Nanobody recognition of a cytidylate kinase-like family protein

The target was a cytidylate kinase-like family protein, or possibly one domain of it.

Target sequence: MAVITISRKLGSMGTYVGRKLAEKLGYDYIDKNHLSKIMKEYGFSKFDNIYDTIPSMRERYDEYREMTINFLAEVILAVAQHDNVVIAGRGSFGLLDSYSDVINIRIKAPESCRVHRIMEDRNLSDRDARTLVRENDKVRRSFVESDFRFDYNNSTEFDLILDTSIIPPDLCVDWISQAYDVTNGKRDDDRPSVKTLNIEKVLAKHVSEMLERFRENKEVIENRTEE

Starting nanobody: QVQLQESGGGLVQAGGSLRLSCAASGHTLSTYAVGWFRQAPGKEREFVGAIRPPTGKTSYADSVKDRFTISRDNAKNTVYLEMNNLKPEDTAVYYCAATERYYPFLDRESYYDYWGQGTQVTVSS

Backbone model:
Amino acid sequence: MAVITISRKLGSMGTYVGRKLAEKLGYDYIDKNHLSKIMKEYGFSKFDNIYDTIPSMRERYDEYREMTINFLAEVILAVAQHDNVVIAGRGSFGLLDSYSDVINIRIKAPESCRVHRIMEDRNLSDRDARTLVRENDKVRRSFVESDFRFDYNNSTEFDLILDTSIIPPDLCVDWISQAYDVTNGKRDDDRPSVKTLNIEKVLAKHVSEMLERFRENKEVIENRTEE
Amino acid sequence: QVQLQESGGGLVQAGGSLRLSCAASGHTLSTYAVGWFRQAPGKEREFVGAIRPPTGKTSYADSVKDRFTISRDNAKNTVYLEMNNLKPEDTAVYYCAATERYYPFLDRESYYDYWGQGTQVTVSS
């Protein structure tokens, strides 16, 4: 039983890898859309704006933004404590880097490969796809570095780094699953389990209920091929 | 509810070492993040470092990184600040503080609910 985080760039096939891995393990797959729904039930209706844009200097010192980031971090920890989950993005790798039952994975590919995939997937010109990829990369990096203050490119935060321009995505799924099977999702060291986190009980119960709802409505929520 | 008491302050020569203790009563500190702050005369109180449960992960202000070490002894319900290679600019009243709520960063005073009274550290040149 484990928690798996997937950090990825747009067009790397990281979303595909994460979804297929969750399917193969019988785990919940939790991404920005799931986190947004949880956040909105707690009154954070502007969560998508905070995540999807690069903040100005004034916005980075906004009290609402700080409260949103603090609560998002607590939600991610509560999701991780539920166990048997694949968590995609949102700085989860840095929040969860010190636990024995968490595996942090980075899925990447060269920019040119990602641009080409986005051109085909979204029927965009090279120019438009390149702009989208580059803007998305800036937003994702800004969120991790400005809001969570983690080094986005610190390779020491990841247990596996996989390049889908050379490693087919389905093979990435197989390798991650095999690593999980061999390790039983547990590091060989003295780190504590996510189960020892002191999560507020009302939040933990609410997250568990939301995960159950997501399972019941899986095809509606996860009916996307790549983000 | 949680009462914090710092100890171990005093006068020390530059280059010397000192260990501060933050002992708690009322509740165990094992589920609390504990931060150290300091206030020099005429200056605002500033973050020194913190330790968070359950991992024991520590963080430090740049000015004390590699010189100060925070550790926790759950059996004694105590958090320590070991200060090495002390400099005159480390002279301040040192406070420990605790919170049970999760924050991704522990470097803001407003995140901490419980505060000790402070202990004076004076570093002579």

The site comprised a helical face from target Glu66 to Leu77 and helix and loop segments around Asp97, Arg149 and Asn198. Both chains are numbered sequentially, not by an antibody scheme, and all mutations were in the binder. Nothing was tested in the laboratory: structures and effects on binding alike were computed.

1. The first trial combined p.Glu100Gln and p.Phe105Ser in CDR3 and scored below the starting design, which remained the parent, or best design so far. Binder Glu100 had hydrogen-bonded to target Asn198, while binder Phe105 had rested against target Asp147, Phe148 and Arg149. The variant could not be placed reliably. Losing the aromatic ring was a plausible cost, but neither mutation was tested alone.

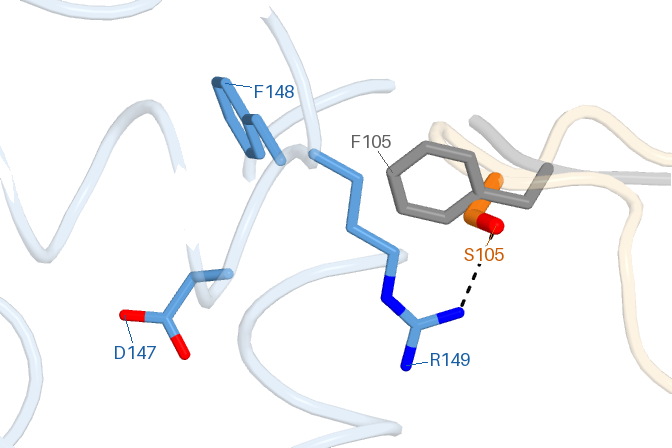
Mutation p.Phe105Ser, with the old side chain gray, the new one orange, and target Asp147, Phe148 and Arg149 blue. The close-ups each come from a single predicted structure, whose polar contacts are dashed; the discussion ignores those that don't recur across predictions.

2. In CDR2, p.Pro54Leu was predicted to weaken binding greatly. The proline had nestled against target Tyr99, Pro192 and Thr196, and leucine gave no dependable binding geometry. This suggested that the loop needed proline's compact shape or its restraint on the backbone.

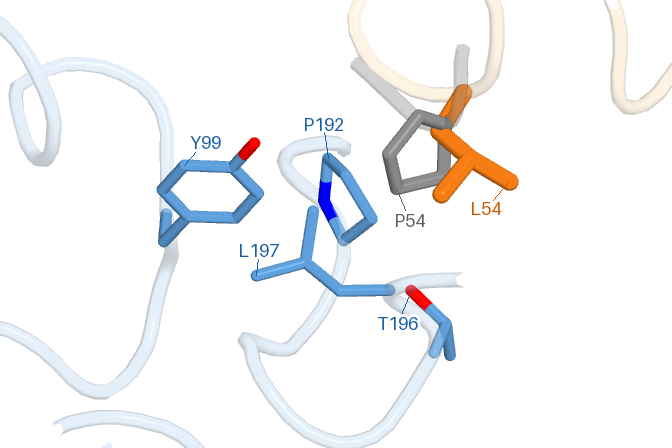
Mutation p.Pro54Leu beside target Tyr99, Pro192, Thr196 and Leu197.

3. The CDR3 pair p.Glu100Asn and p.Arg108Thr scored far below the parent. Binder Arg108 had formed a salt bridge with target Glu66, which neutral threonine could not replace, and asparagine had less reach than glutamate toward target Asn198. Either change might have mattered; the modelled complex was too uncertain to tell.

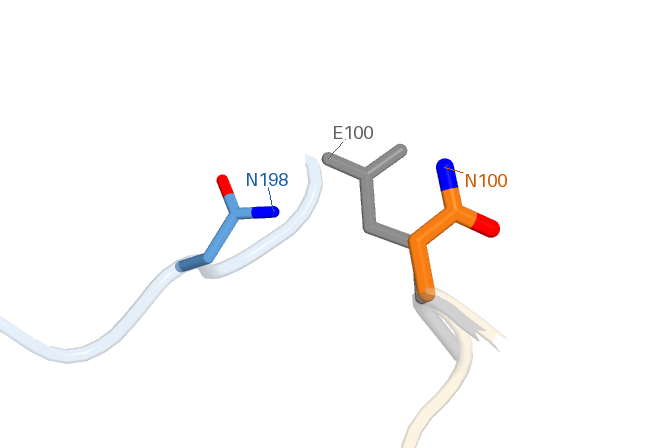
Mutation p.Glu100Asn near target Asn198, with the variant superimposed on the parent's pose.

4. Combining p.Pro54Ala in CDR2 with p.Tyr103Phe in CDR3 was predicted to weaken binding sharply. The pair removed the proline ring and the hydroxyl of a tyrosine that had touched target Asn70, and no convincing arrangement emerged. This fitted a preference for proline, although the hydroxyl could also have counted.

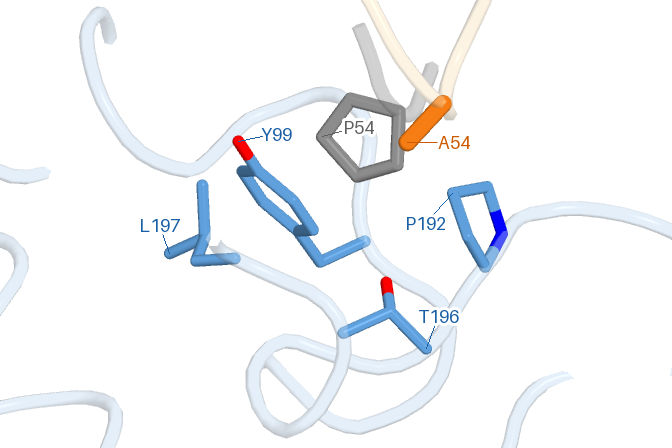
Mutation p.Pro54Ala, overlaid on the parent's pose, with target Tyr99, Pro192, Thr196 and Leu197.

5. The mutation p.Tyr111Ser, late in CDR3, scored below the parent. Tyrosine had hydrogen-bonded to target Glu66. Serine kept a hydroxyl but was probably too short to reach that carboxylate, though the variant's placement was unresolved.

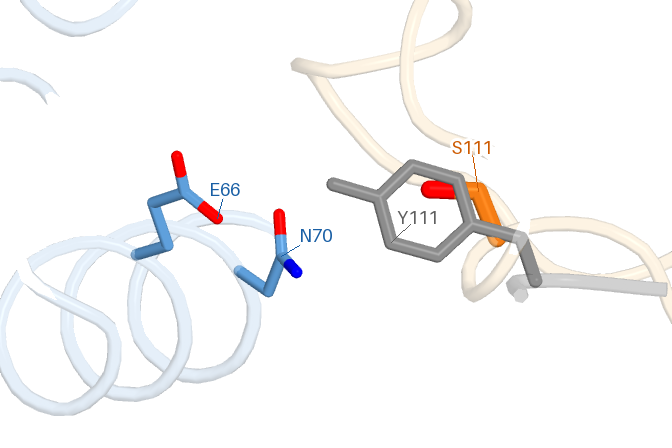
Mutation p.Tyr111Ser with target Glu66 and Asn70.

6. At the centre of CDR3, p.Pro104Ile was predicted to strengthen binding greatly, and the variant became the parent. Isoleucine kept proline's contacts with target Asn70 and Ala73, reached target Ile69 and Phe148, and added a backbone hydrogen bond to Asn70. A close approach between like charges, binder Arg108 and target Arg149, also disappeared. The gain plausibly came from covering a hydrophobic patch more fully and supplying the backbone NH that proline lacks.

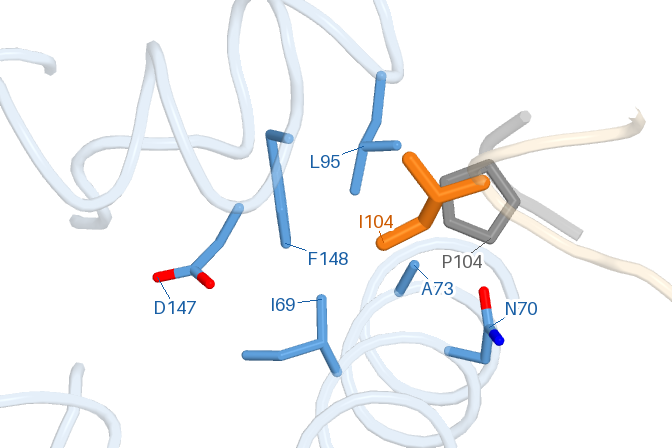
Mutation p.Pro104Ile among target Ile69, Asn70, Ala73 and Phe148.

7. A trial joining p.Lys57Glu in CDR2 with p.Tyr102His and p.Phe105Lys in CDR3 scored far below the parent. The first mutation reversed a charge that had paired with target Asp97. The second shrank a ring lying against target Ala73, Glu74 and Leu77, and the third put a positive charge where phenylalanine had met target Arg149. Repulsion was a reasonable suspect, but there was no trustworthy complex and no way to separate the three.

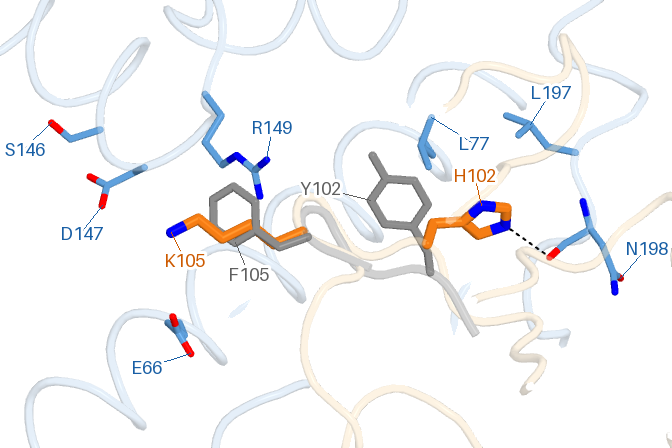
Mutations p.Phe105Lys and p.Tyr102His with target residues including Glu66, Leu77, Asp147 and Arg149.

8. Three CDR3 mutations, p.Thr99Val, p.Tyr102Trp and p.Tyr103Trp, together scored above the parent and were carried forward. The nanobody shifted on the target. Binder residue 102 left target Ala73, Glu74 and Leu77 for Met67 and Asn70. Binder residue 103, previously against target Asn70, now made a backbone hydrogen bond to it and covered target Glu74, Leu77 and Leu197. Binder residue 99 had no lasting contact in either form. Elsewhere, binder Arg101 engaged target Asn198 and Glu200, while binder Ile104 and Phe105 lost some packing. The larger rings may have reseated the loop, but no single mutation could be credited.

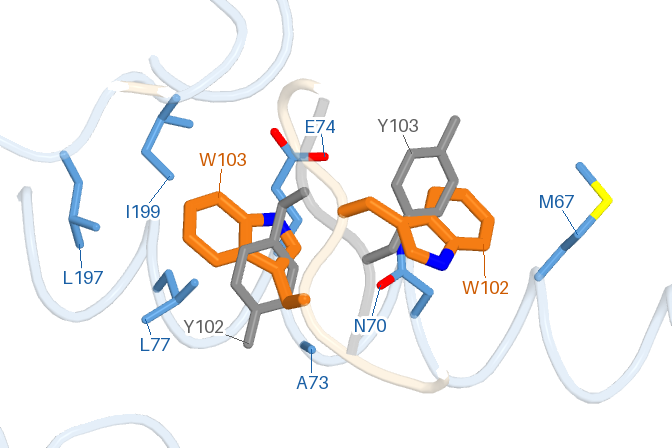
Mutations p.Tyr102Trp and p.Tyr103Trp with target Met67, Asn70, Glu74, Leu77 and Leu197.

9. On its own, p.Tyr111His was predicted to weaken binding substantially. Tyrosine had lain against target Glu63 and Glu66, hydrogen-bonding to the latter, whereas histidine only grazed target Asn70. Binder Arg101 also lost its hydrogen bonds to target Asn198, though it gained a salt bridge with target Glu74. In this parent, the new contacts apparently did not repay those lost.

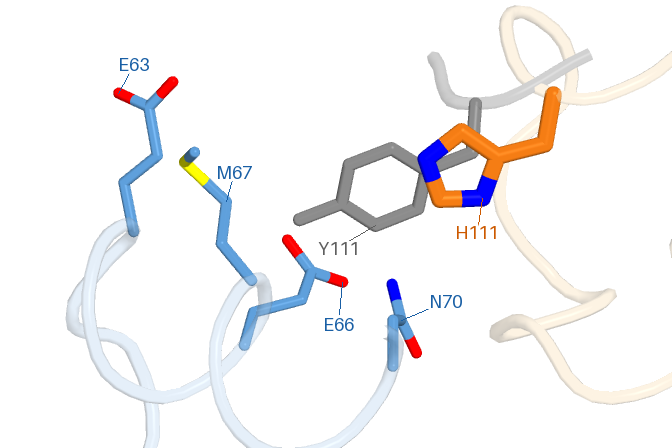
Mutation p.Tyr111His with target Glu63, Glu66, Met67 and Asn70.

10. With p.Glu100Asp and p.Arg101Gly in CDR3, the design scored far below the parent. Both original residues had hydrogen-bonded to target Asn198, and the arginine had also touched target Glu74 and Glu200. The variant found no well-defined position. Shortening one side chain and deleting the other probably loosened this edge of the interface, and glycine may have made the loop more flexible.

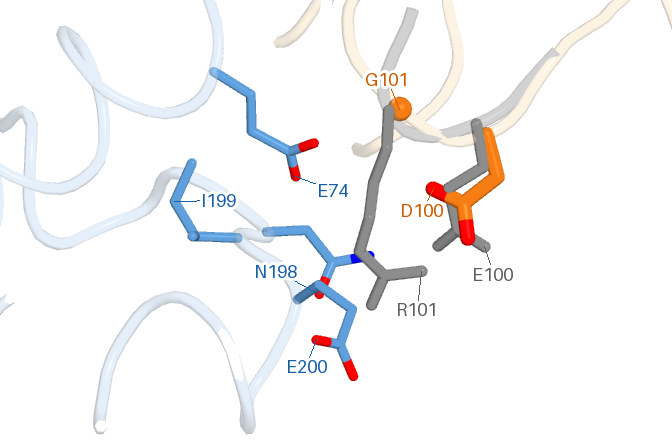
Mutations p.Arg101Gly and p.Glu100Asp, superimposed on the parent's pose, with target Glu74, Asn198, Ile199 and Glu200.

11. Pairing p.Asp107Tyr with p.Arg108Gln in CDR3 was predicted to weaken binding severely. Two salt bridges vanished: binder Asp107 to target Arg149, and binder Arg108 to target Glu66. Tyrosine still touched and hydrogen-bonded to Arg149, but glutamine scarcely reached Glu66, and binder Phe105 lost contact with target Arg149. Neutral polar groups seemed poor substitutes for this pair of complementary charges.

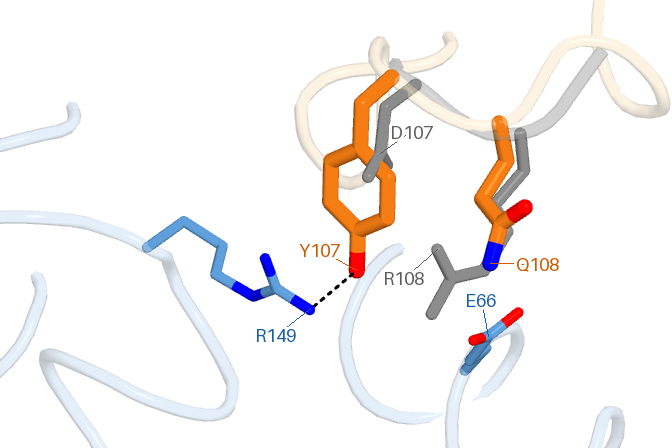
Mutations p.Arg108Gln and p.Asp107Tyr with target Glu66 and Arg149.

12. The combination of p.Arg52Lys in CDR2 and p.Tyr111Phe in CDR3 scored above the parent and replaced it. Lysine gave up arginine's contact with target Phe150, while nearby binder Pro54 gained one with target Leu197. Phenylalanine lost the hydrogen bond to target Glu66 but stayed against target Glu63 and Glu66 and reached Met67. Added nonpolar contact may have offset the missing hydroxyl, although the mutations were not separated.

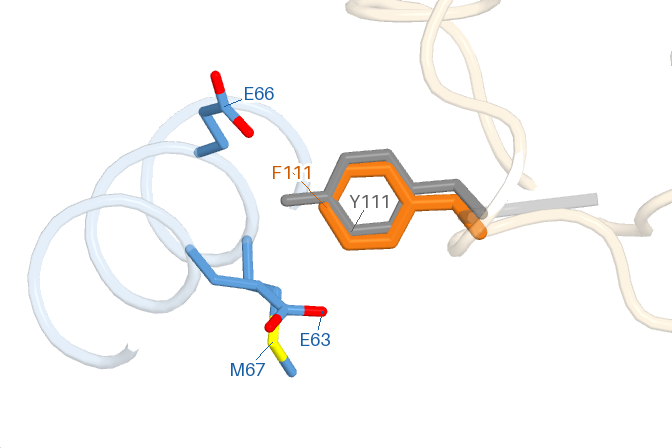
Mutation p.Tyr111Phe beside target Glu63, Glu66 and Met67.

13. Together, p.Trp103Tyr and p.Phe111His were predicted to strengthen binding, and both were kept. Tyrosine preserved tryptophan's backbone hydrogen bond to target Asn70 and its contacts with Glu74 and Leu77. Histidine traded phenylalanine's packing for a hydrogen bond to target Glu66, which binder Trp102 now also touched. Histidine had missed that bond in trial 9, suggesting that its value depended on the surrounding residues. Binder Arg101 again lost its hydrogen bonds to target Asn198, so contacts explained the gain only partly.

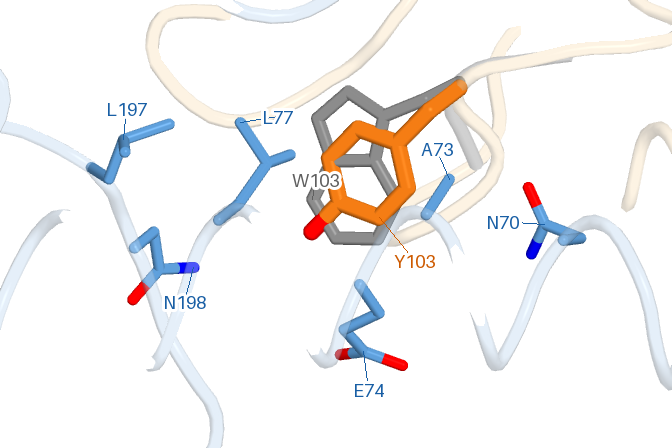
Mutation p.Trp103Tyr among target Asn70, Ala73, Glu74, Leu77 and Leu197.

14. The CDR3 mutations p.Arg101Tyr, p.Ile104Leu and p.His111Tyr jointly scored far below the parent. Binder Tyr101 touched target Asn198 and Glu200 but lacked arginine's salt bridge to target Glu74 and backbone hydrogen bond to Asn70. Leucine retained isoleucine's contacts and added target Ile69. Binder Tyr111 kept the hydrogen bond to target Glu66, although binder Trp102 lost touch with that residue. Removing the arginine was the likeliest cost, but it was not isolated.

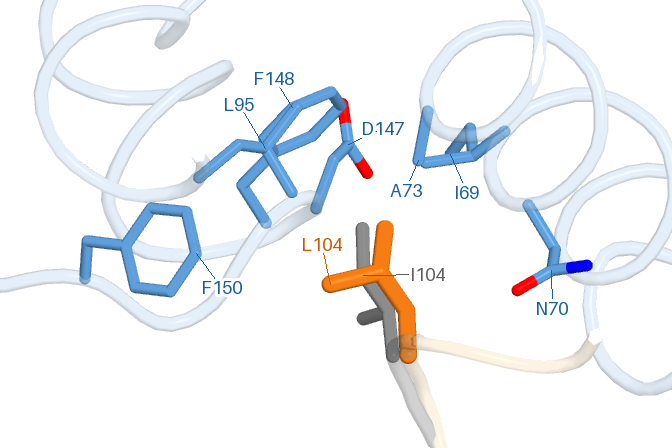
Mutation p.Ile104Leu among target Ile69, Asn70, Ala73 and Phe148.

The best design came from trial 13. It scored far above the start, with a confidently predicted interface, and carried p.Arg52Lys, p.Thr99Val, p.Tyr102Trp, p.Pro104Ile and p.Tyr111His, position 103 having returned to tyrosine.

Final nanobody: QVQLQESGGGLVQAGGSLRLSCAASGHTLSTYAVGWFRQAPGKEREFVGAIKPPTGKTSYADSVKDRFTISRDNAKNTVYLEMNNLKPEDTAVYYCAAVERWYIFLDRESHYDYWGQGTQVTVSS

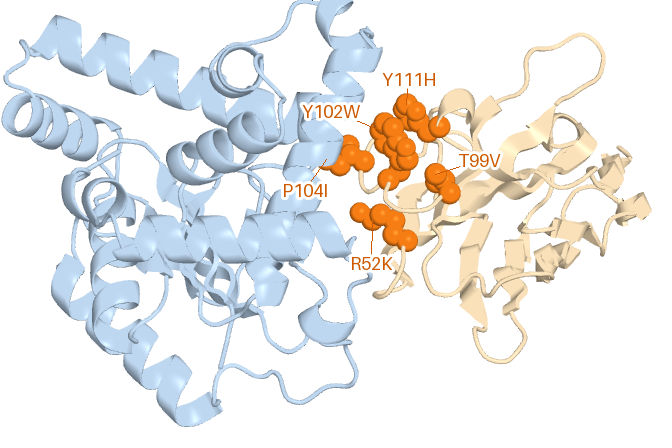
The final complex, with the target pale blue, the binder pale orange and side chains differing from the start as orange spheres.

The predictions favored a CDR3 that covered the target helix with aromatic residues at binder positions 102, 103 and 105 and a branched aliphatic residue at 104, where isoleucine gave the clearest single gain. Backbone hydrogen bonds to target Asn70 accompanied this packing. Around it, they favored complementary charges: binder Lys57, Arg101, Asp107 and Arg108 opposite target Asp97, Glu74, Arg149 and Glu66, respectively. They also favored keeping binder Pro54 against target Tyr99, binder Glu100 within reach of target Asn198, and a ring at binder position 111 able to engage target Glu66. The changes to avoid, mostly judged in combination, were replacing binder Pro54, shortening binder Glu100, making binder position 105 polar, and neutralizing or reversing the paired charges.